Client: The target is the archaeal regulatory protein AsnC: MGAGLDEVDRKIIELMRLDARRSYQSIGKELGVSEGAIRKRVKRMIEAGVIKRFTIEVEKPQQVQAISMISVDPSVPTPTVAEKLARVRGVERVYEITGEYDALVVISMDSISELNRCIEEIRTIQGVRETNTAMVLRVVTPSPQSAG

The starting design is a 94-residue minibinder: HRIIREQAEELAKAVRMVDDVMAQENPSAEEIAETLAYMYEGQRKFNKVLRRLRPLRKAGALNPEERELEEATRLFLRDIERLIFKFLEWLENQ

Predicted structure:
Amino acid sequence: MGAGLDEVDRKIIELMRLDARRSYQSIGKELGVSEGAIRKRVKRMIEAGVIKRFTIEVEKPQQVQAISMISVDPSVPTPTVAEKLARVRGVERVYEITGEYDALVVISMDSISELNRCIEEIRTIQGVRETNTAMVLRVVTPSPQSAG
Amino acid sequence: HRIIREQAEELAKAVRMVDDVMAQENPSAEEIAETLAYMYEGQRKFNKVLRRLRPLRKAGALNPEERELEEATRLFLRDIERLIFKFLEWLENQ
């Protein structure tokens, strides 16, 4: 990655985080930069891995979610455990955290039974000393910005 | 160790509550909620004990009584979580 992100790059990222469907022309008009310059900057950020992917968030009322706080045995490096946690089917995200736990795992599955199997698999990972799991009751997403 | 015995009794009661509700043909919503609340309270209590001991464990500073309590409480936390999921799976299939 060359000289890093300049102020225009950061503003592009901010705008696209709110609404990735905005045309490059619209972004350019807001920032006072040509559409072509926006397109070139976005392409470069994708190629450099600064922009990793475009994705969508969907509401799935049948899906069940849990958050599991993980304590890691000090004999095993936390990053090693976190990488193994991320490979478990149903794990959407792993955060390495400070404080009383070492990792936080977000899990989504199609049933309670599959969620339970995910938790049991997590318990088998070498270095996982304990789990403390909470069911997600509801997800509240800020959304009105992009709708206008 | 009196604390460990008390924890075991709390877990055993949670097991009995779950078994009693699951044996009923039409358990009330109130009984279901009370059973869940008892189990989640147990989870919270076990975690509170572990929260106090965790810094000492990470520093290698647990004495033998604390080590025994930490090990037992970890297993009780695992077991209450398994009980919670057993009950939730049962509820899902009703």
């Amino acid at each position: 990655m060359g000289a890093g992100l300049d102020e225009v790059d950061r503003k592009i990222i901010e705008l696209m985080r709110l609404d990735a469907r905005r045309s490059y022309q619209s972004i350019g008009k807001e920032l006072g930069v040509s559409e072509g310059a926006i397109r070139k900057r976005v392409k470069r950020m994708i190629e450099a891995g600064v922009i990793k992917r475009f994705t969508i968030e969907v509401e799935k009322p049948q899906q069940v979610q849990a958050i599991s706080m993980i304590s890691v045995d000090p004999s095993v490096p936390t990053p090693t455990v976190a990488e193994k946690l991320a490979r478990v089917r149903g794990v959407e995200r792993v955060y390495e955290i400070t404080g009383e736990y070492d990792a936080l795992v977000v899990i989504s599955m199609d049933s309670i039974s599959e969620l339970n199997r995910c938790i049991e698999e997590i318990r088998t990972i070498q270095g996982v000393r304990e789990t403390n799991t909470a069911m997600v009751l509801r997800v509240v997403t800020p959304s009105p910005q992009s709708a206008g | 160790h009196r604390i460990i015995r008390e924890q075991a009794e709390e877990l055993a009661k949670a097991v009995r509550m779950v078994d009693d509700v699951m044996a009923q043909e039409n358990p009330s919503a109130e009984e279901i909620a009370e059973t869940l609340a008892y189990m989640y309270e147990g989870q919270r209590k076990f975690n509170k004990v572990l929260r106090r001991l965790r810094p000492l464990r990470k520093a290698g500073a647990l004495n033998p009584e604390e080590r025994e309590l930490e090990e037992a409480t970890r297993l009780f936390l695992r077991d209450i979580e398994r009980l919670i999921f057993k009950f939730l799976e049962w509820l899902e299939n009703q």

Where do they meet?

Consultant: Binder helix 2 faces target residues including E100, Y101, D102 and R129. Helix 3 lies along the target strand from R129 to M135 and the helical surface from I112 to R123. Every structure and binding effect we discuss is computed, not measured. Each round edits the best design so far, called the reference.

Client: Binder R51, in helix 2, forms a salt bridge with target E100. What would you expect from R51S?

Consultant: Expect stronger binding, probably. Serine hydrogen-bonds to E100 instead, and may keep a polar contact without the cost of pinning down a long, flexible side chain. R51S joins the reference.

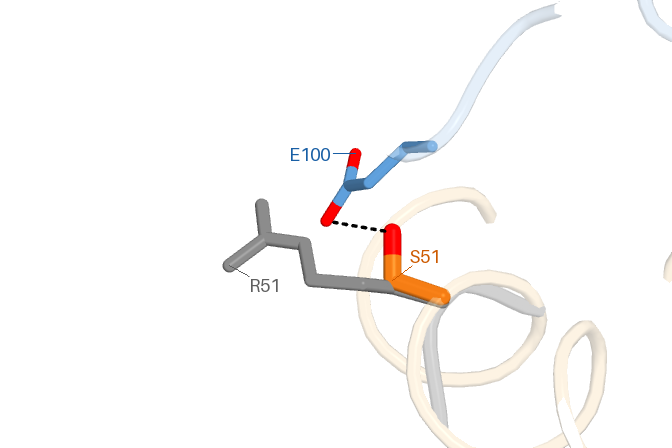
R51S is shown with the old side chain in gray, the new one in orange and target E100 in blue. In every panel, a dashed line is a polar contact in that particular model; some don't hold up in repeat predictions, and the text doesn't count them.

Client: Binder Q43 hydrogen-bonds to target N132 and the backbone of T133. Briefly: Q43K and binding?

Consultant: No real effect is predicted. Lysine makes both bonds too, which suggests that either hydrogen-bond donor can serve here. The reference keeps Q43.

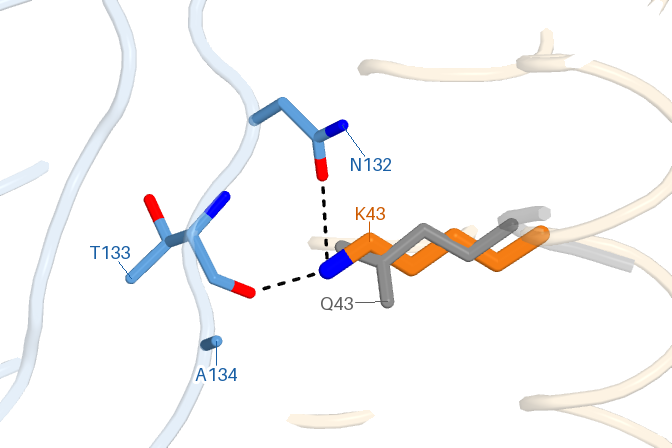
Q43K is shown with target N132, T133 and A134.

Client: In helix 3, binder R78 rests against target R123. Is R78A harmful or helpful?

Consultant: Harmful, the prediction says. Alanine still touches R123, but a methyl group probably covers less of it than arginine's long chain does. R78 stays.

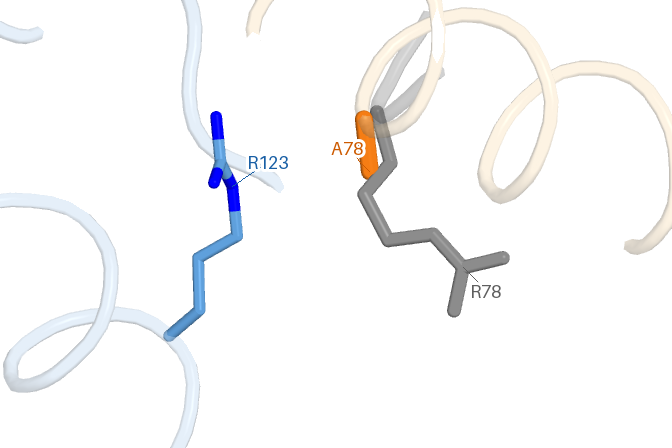
R78A appears beside target R123.

Client: Binder L88, in helix 3, sits against target M135. Claim: the L88F variant binds better than the reference. Agree or disagree?

Consultant: Disagree; it is predicted to bind worse. Phenylalanine reaches target I112 as well as M135, so lost contacts don't explain the result. The rigid ring may fit this hydrophobic patch less comfortably. L88 stays.

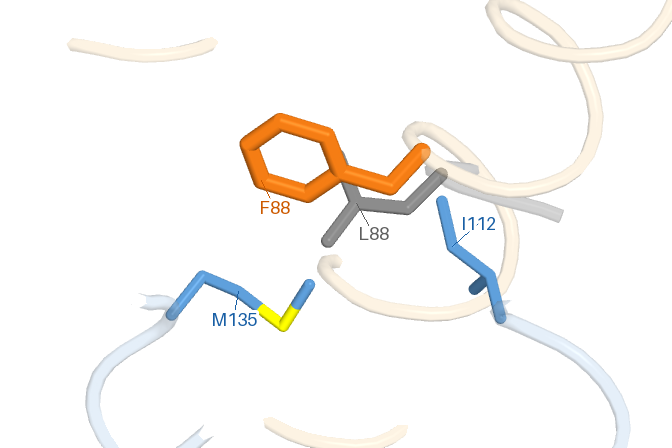
L88F is drawn with target I112 and M135.

Client: Back to binder R78 and its contact with target R123. What would you expect from R78Y?

Consultant: Expect much weaker binding. Tyrosine also lies against R123, while elsewhere binder Q43 loses its hydrogen bond to target N132, and other contacts form. Since alanine falls short too, arginine's flexible reach or charge may matter, though the contacts don't settle it. The edit is dropped.

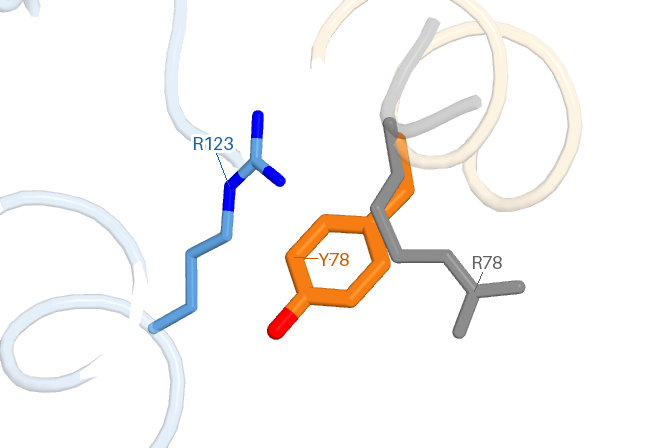
R78Y appears beside target R123.

Client: Binder E81, in helix 3, forms a salt bridge with target R123, hydrogen-bonds to T131 and T133, and touches N132. Briefly: E81W and binding?

Consultant: It greatly impairs predicted binding. The tryptophan cannot be placed reliably, so its contacts are unknown. A bulky ring presumably cannot replace a carboxylate that both pairs with a charge and accepts hydrogen bonds from the strand. E81 stays.

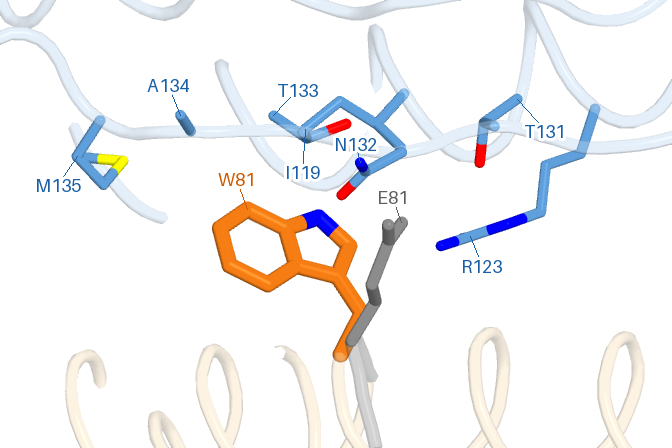
E81W is shown among target residues including R123, T131, N132 and T133.

Client: Binder R57, in helix 2, hydrogen-bonds to target S71 and lies against R129, another positive residue. Is R57I harmful or helpful?

Consultant: Neither, as modelled. Isoleucine nestles against target P74 and R129. Gaining nonpolar contact and easing repulsion may roughly offset the lost hydrogen bond. The reference is unchanged.

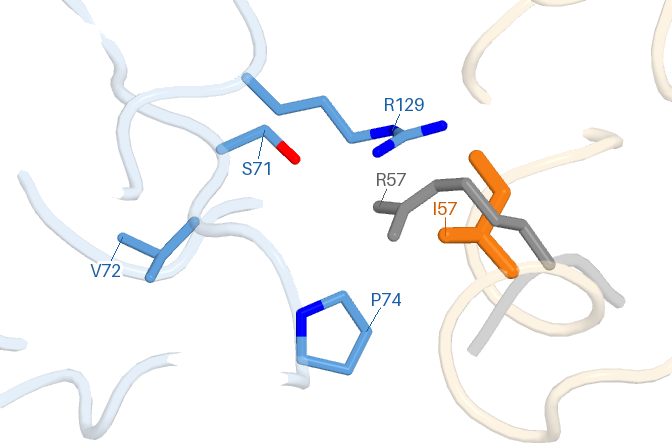
R57I is drawn with target S71, V72, P74 and R129.

Client: Next door, binder K58 forms a salt bridge with target D102. Claim: K58I makes a better binder than the reference. Agree or disagree?

Consultant: Disagree; its computed binding is far worse. Isoleucine finds no lasting contact with the target. The likely cause is the lost charge pair, which a hydrocarbon side chain cannot supply. K58 stays.

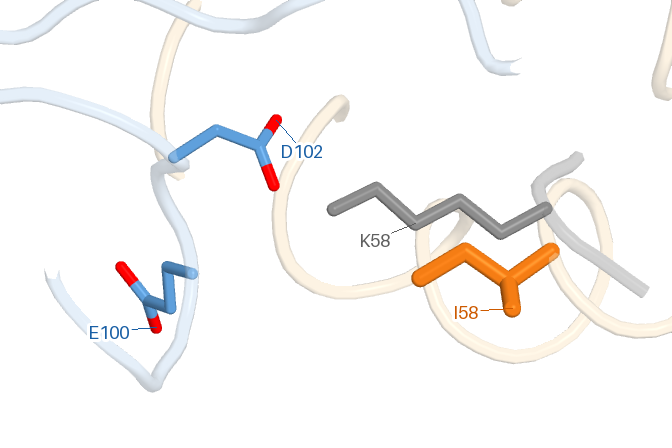
K58I is shown with target E100 and D102.

Client: Binder R82, in helix 3, pairs with target E120 but also sits near the like charge of R123. What would you expect from R82N?

Consultant: Expect far weaker binding. Asparagine hydrogen-bonds to R123, but the E120 salt bridge is gone. That bridge seems to be worth more than the new bond and the relief from repulsion together. R82 stays.

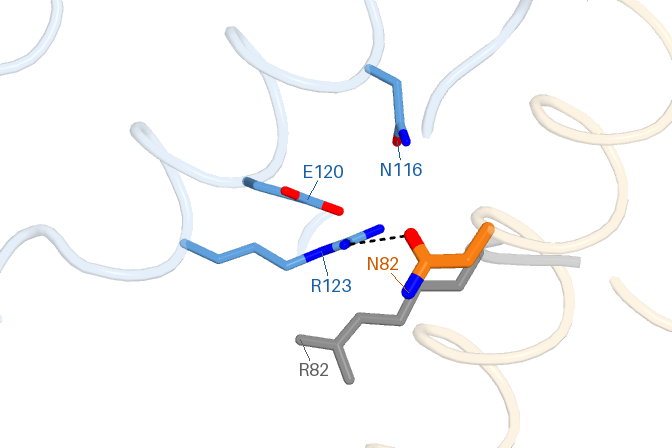
R82N appears with target N116, E120 and R123.

Client: Return to binder L88, against target M135. Briefly: L88I and binding?

Consultant: It sharply impairs modelled binding. Isoleucine touches target I112 but loses M135. Taken with phenylalanine, this suggests that leucine's particular shape matters beyond its hydrophobicity; isoleucine branches nearer the backbone and also suits helices less well. The reference keeps L88.

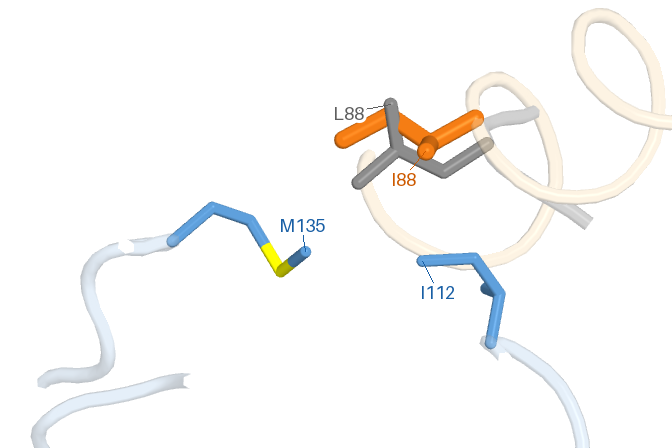
L88I is drawn with target I112 and M135.

Client: Binder S51 hydrogen-bonds to target E100. Is S51E harmful or helpful?

Consultant: Harmful, going by the prediction. Glutamate only grazes E100, and the hydrogen bond disappears. The two negative charges probably keep each other at a distance. S51 stays.

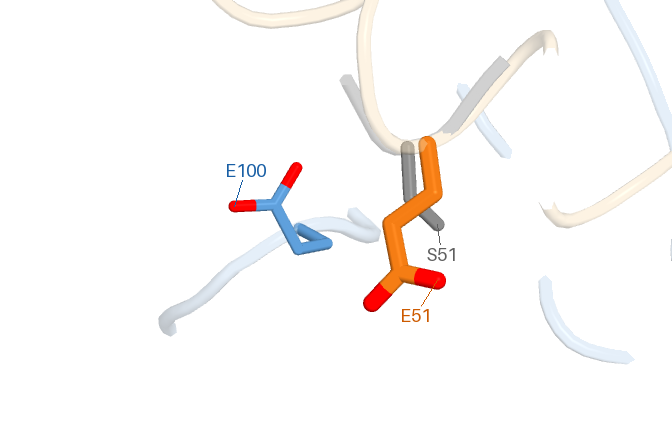
S51E appears beside target E100.

Client: Binder R57 still bonds to target S71 and leans on R129. Claim: the R57Y variant beats the reference. Agree or disagree?

Consultant: Agree, it is predicted to bind better. Tyrosine hydrogen-bonds to target D73 and R129 and lies against P74 and R129; binder K58 now touches P74 too. Isoleucine also removes the repulsion and reaches P74 yet only ties, so the gain plausibly comes from tyrosine's hydrogen bonds or its broad ring. R57Y joins R51S in the reference.

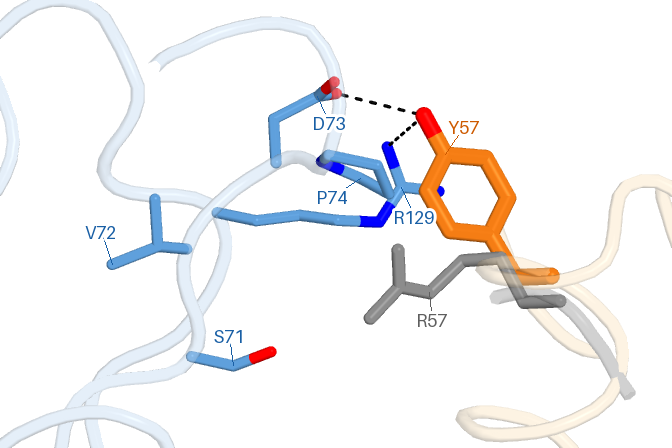
R57Y is shown with target S71, V72, D73, P74 and R129.

Client: In this reference, binder E81 pairs with target R123 and hydrogen-bonds along T131, N132 and T133, partly through their backbone. What would you expect from E81D?

Consultant: Expect weaker binding, likely. Aspartate keeps the charge but merely brushes those residues. Being one methylene shorter, it probably cannot bring its carboxylate close enough. E81 stays.

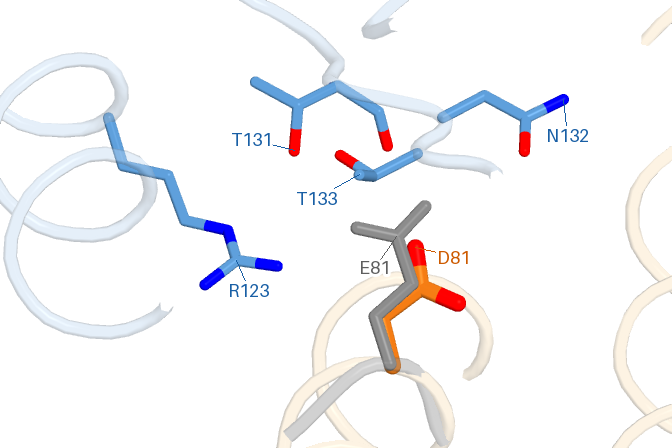
E81D is drawn with target R123, T131, N132 and T133.

Client: Binder R82 still bridges to target E120, near R123. Briefly: R82N and binding, now with binder Y57 present?

Consultant: It impairs predicted binding here too. Asparagine again trades the salt bridge for a hydrogen bond to R123, apparently a poor exchange in either background. The edit is dropped.

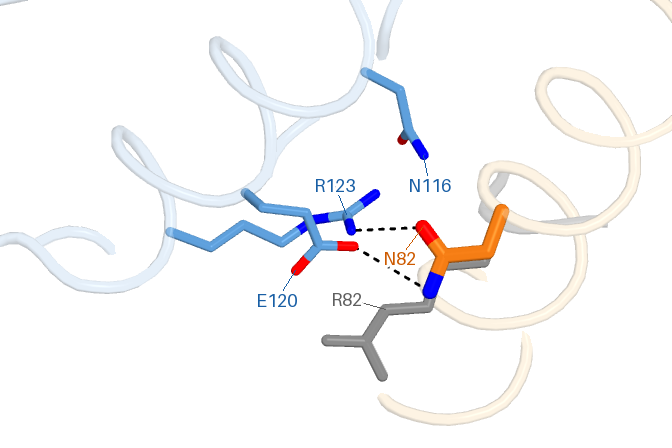
R82N is shown with target N116, E120 and R123.

Client: Binder E89, in helix 3, touches and hydrogen-bonds to target S113. Is E89S harmful or helpful?

Consultant: Neither, according to the prediction. Serine makes only glancing contact with target I112 and S113, so the glutamate's bond seems to contribute little. The reference keeps E89.

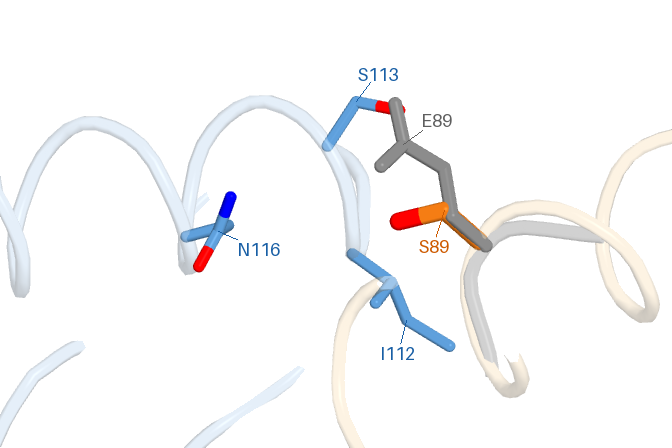
E89S appears with target I112, S113 and N116.

Client: Which design comes out best overall?

Consultant: The R51S/R57Y variant, which is predicted to bind far better than the start and has a confidently modelled interface. Its sequence is: HRIIREQAEELAKAVRMVDDVMAQENPSAEEIAETLAYMYEGQRKFNKVLSRLRPLYKAGALNPEERELEEATRLFLRDIERLIFKFLEWLENQ

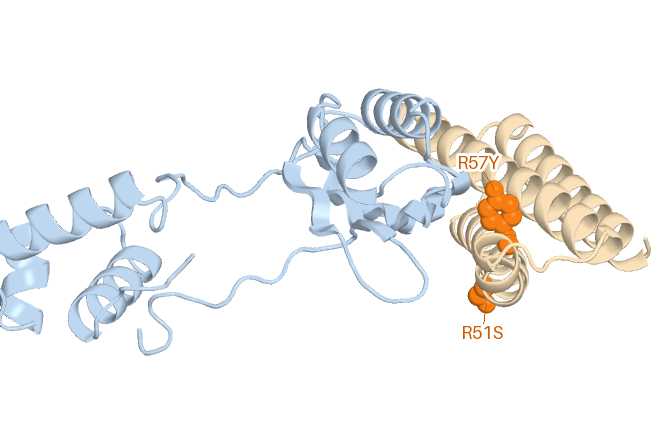
The whole final complex is shown with the target in pale blue, the binder in pale orange and the R51S/R57Y side chains as orange spheres.

Client: So what does this target want from a binder?

Consultant: The predictions favor charged side chains long enough to reach their partners: binder E81 for target R123 and the T131 to T133 strand, binder K58 for target D102, and binder R82 for target E120. They favor tyrosine at binder position 57, combining packing with hydrogen bonds, and serine at 51, small and polar beside target E100. Leucine is preferred at binder 88, against target I112 and M135, and arginine at binder 78, for less obvious reasons.

Binder F85 covers a largely hydrophobic patch including target L115, I119 and M135, and binder R54 and E70 add salt bridges, but no edit tests their importance. There is some latitude at binder 43 and 89, where lysine and serine respectively leave predicted binding about level.

On the binder, the predictions argue against shortening E81 or replacing it with a bulky ring, giving up the salt bridges at 58 or 82, placing an acid at 51, using alanine or tyrosine at 78, and treating other hydrophobic residues as interchangeable with L88.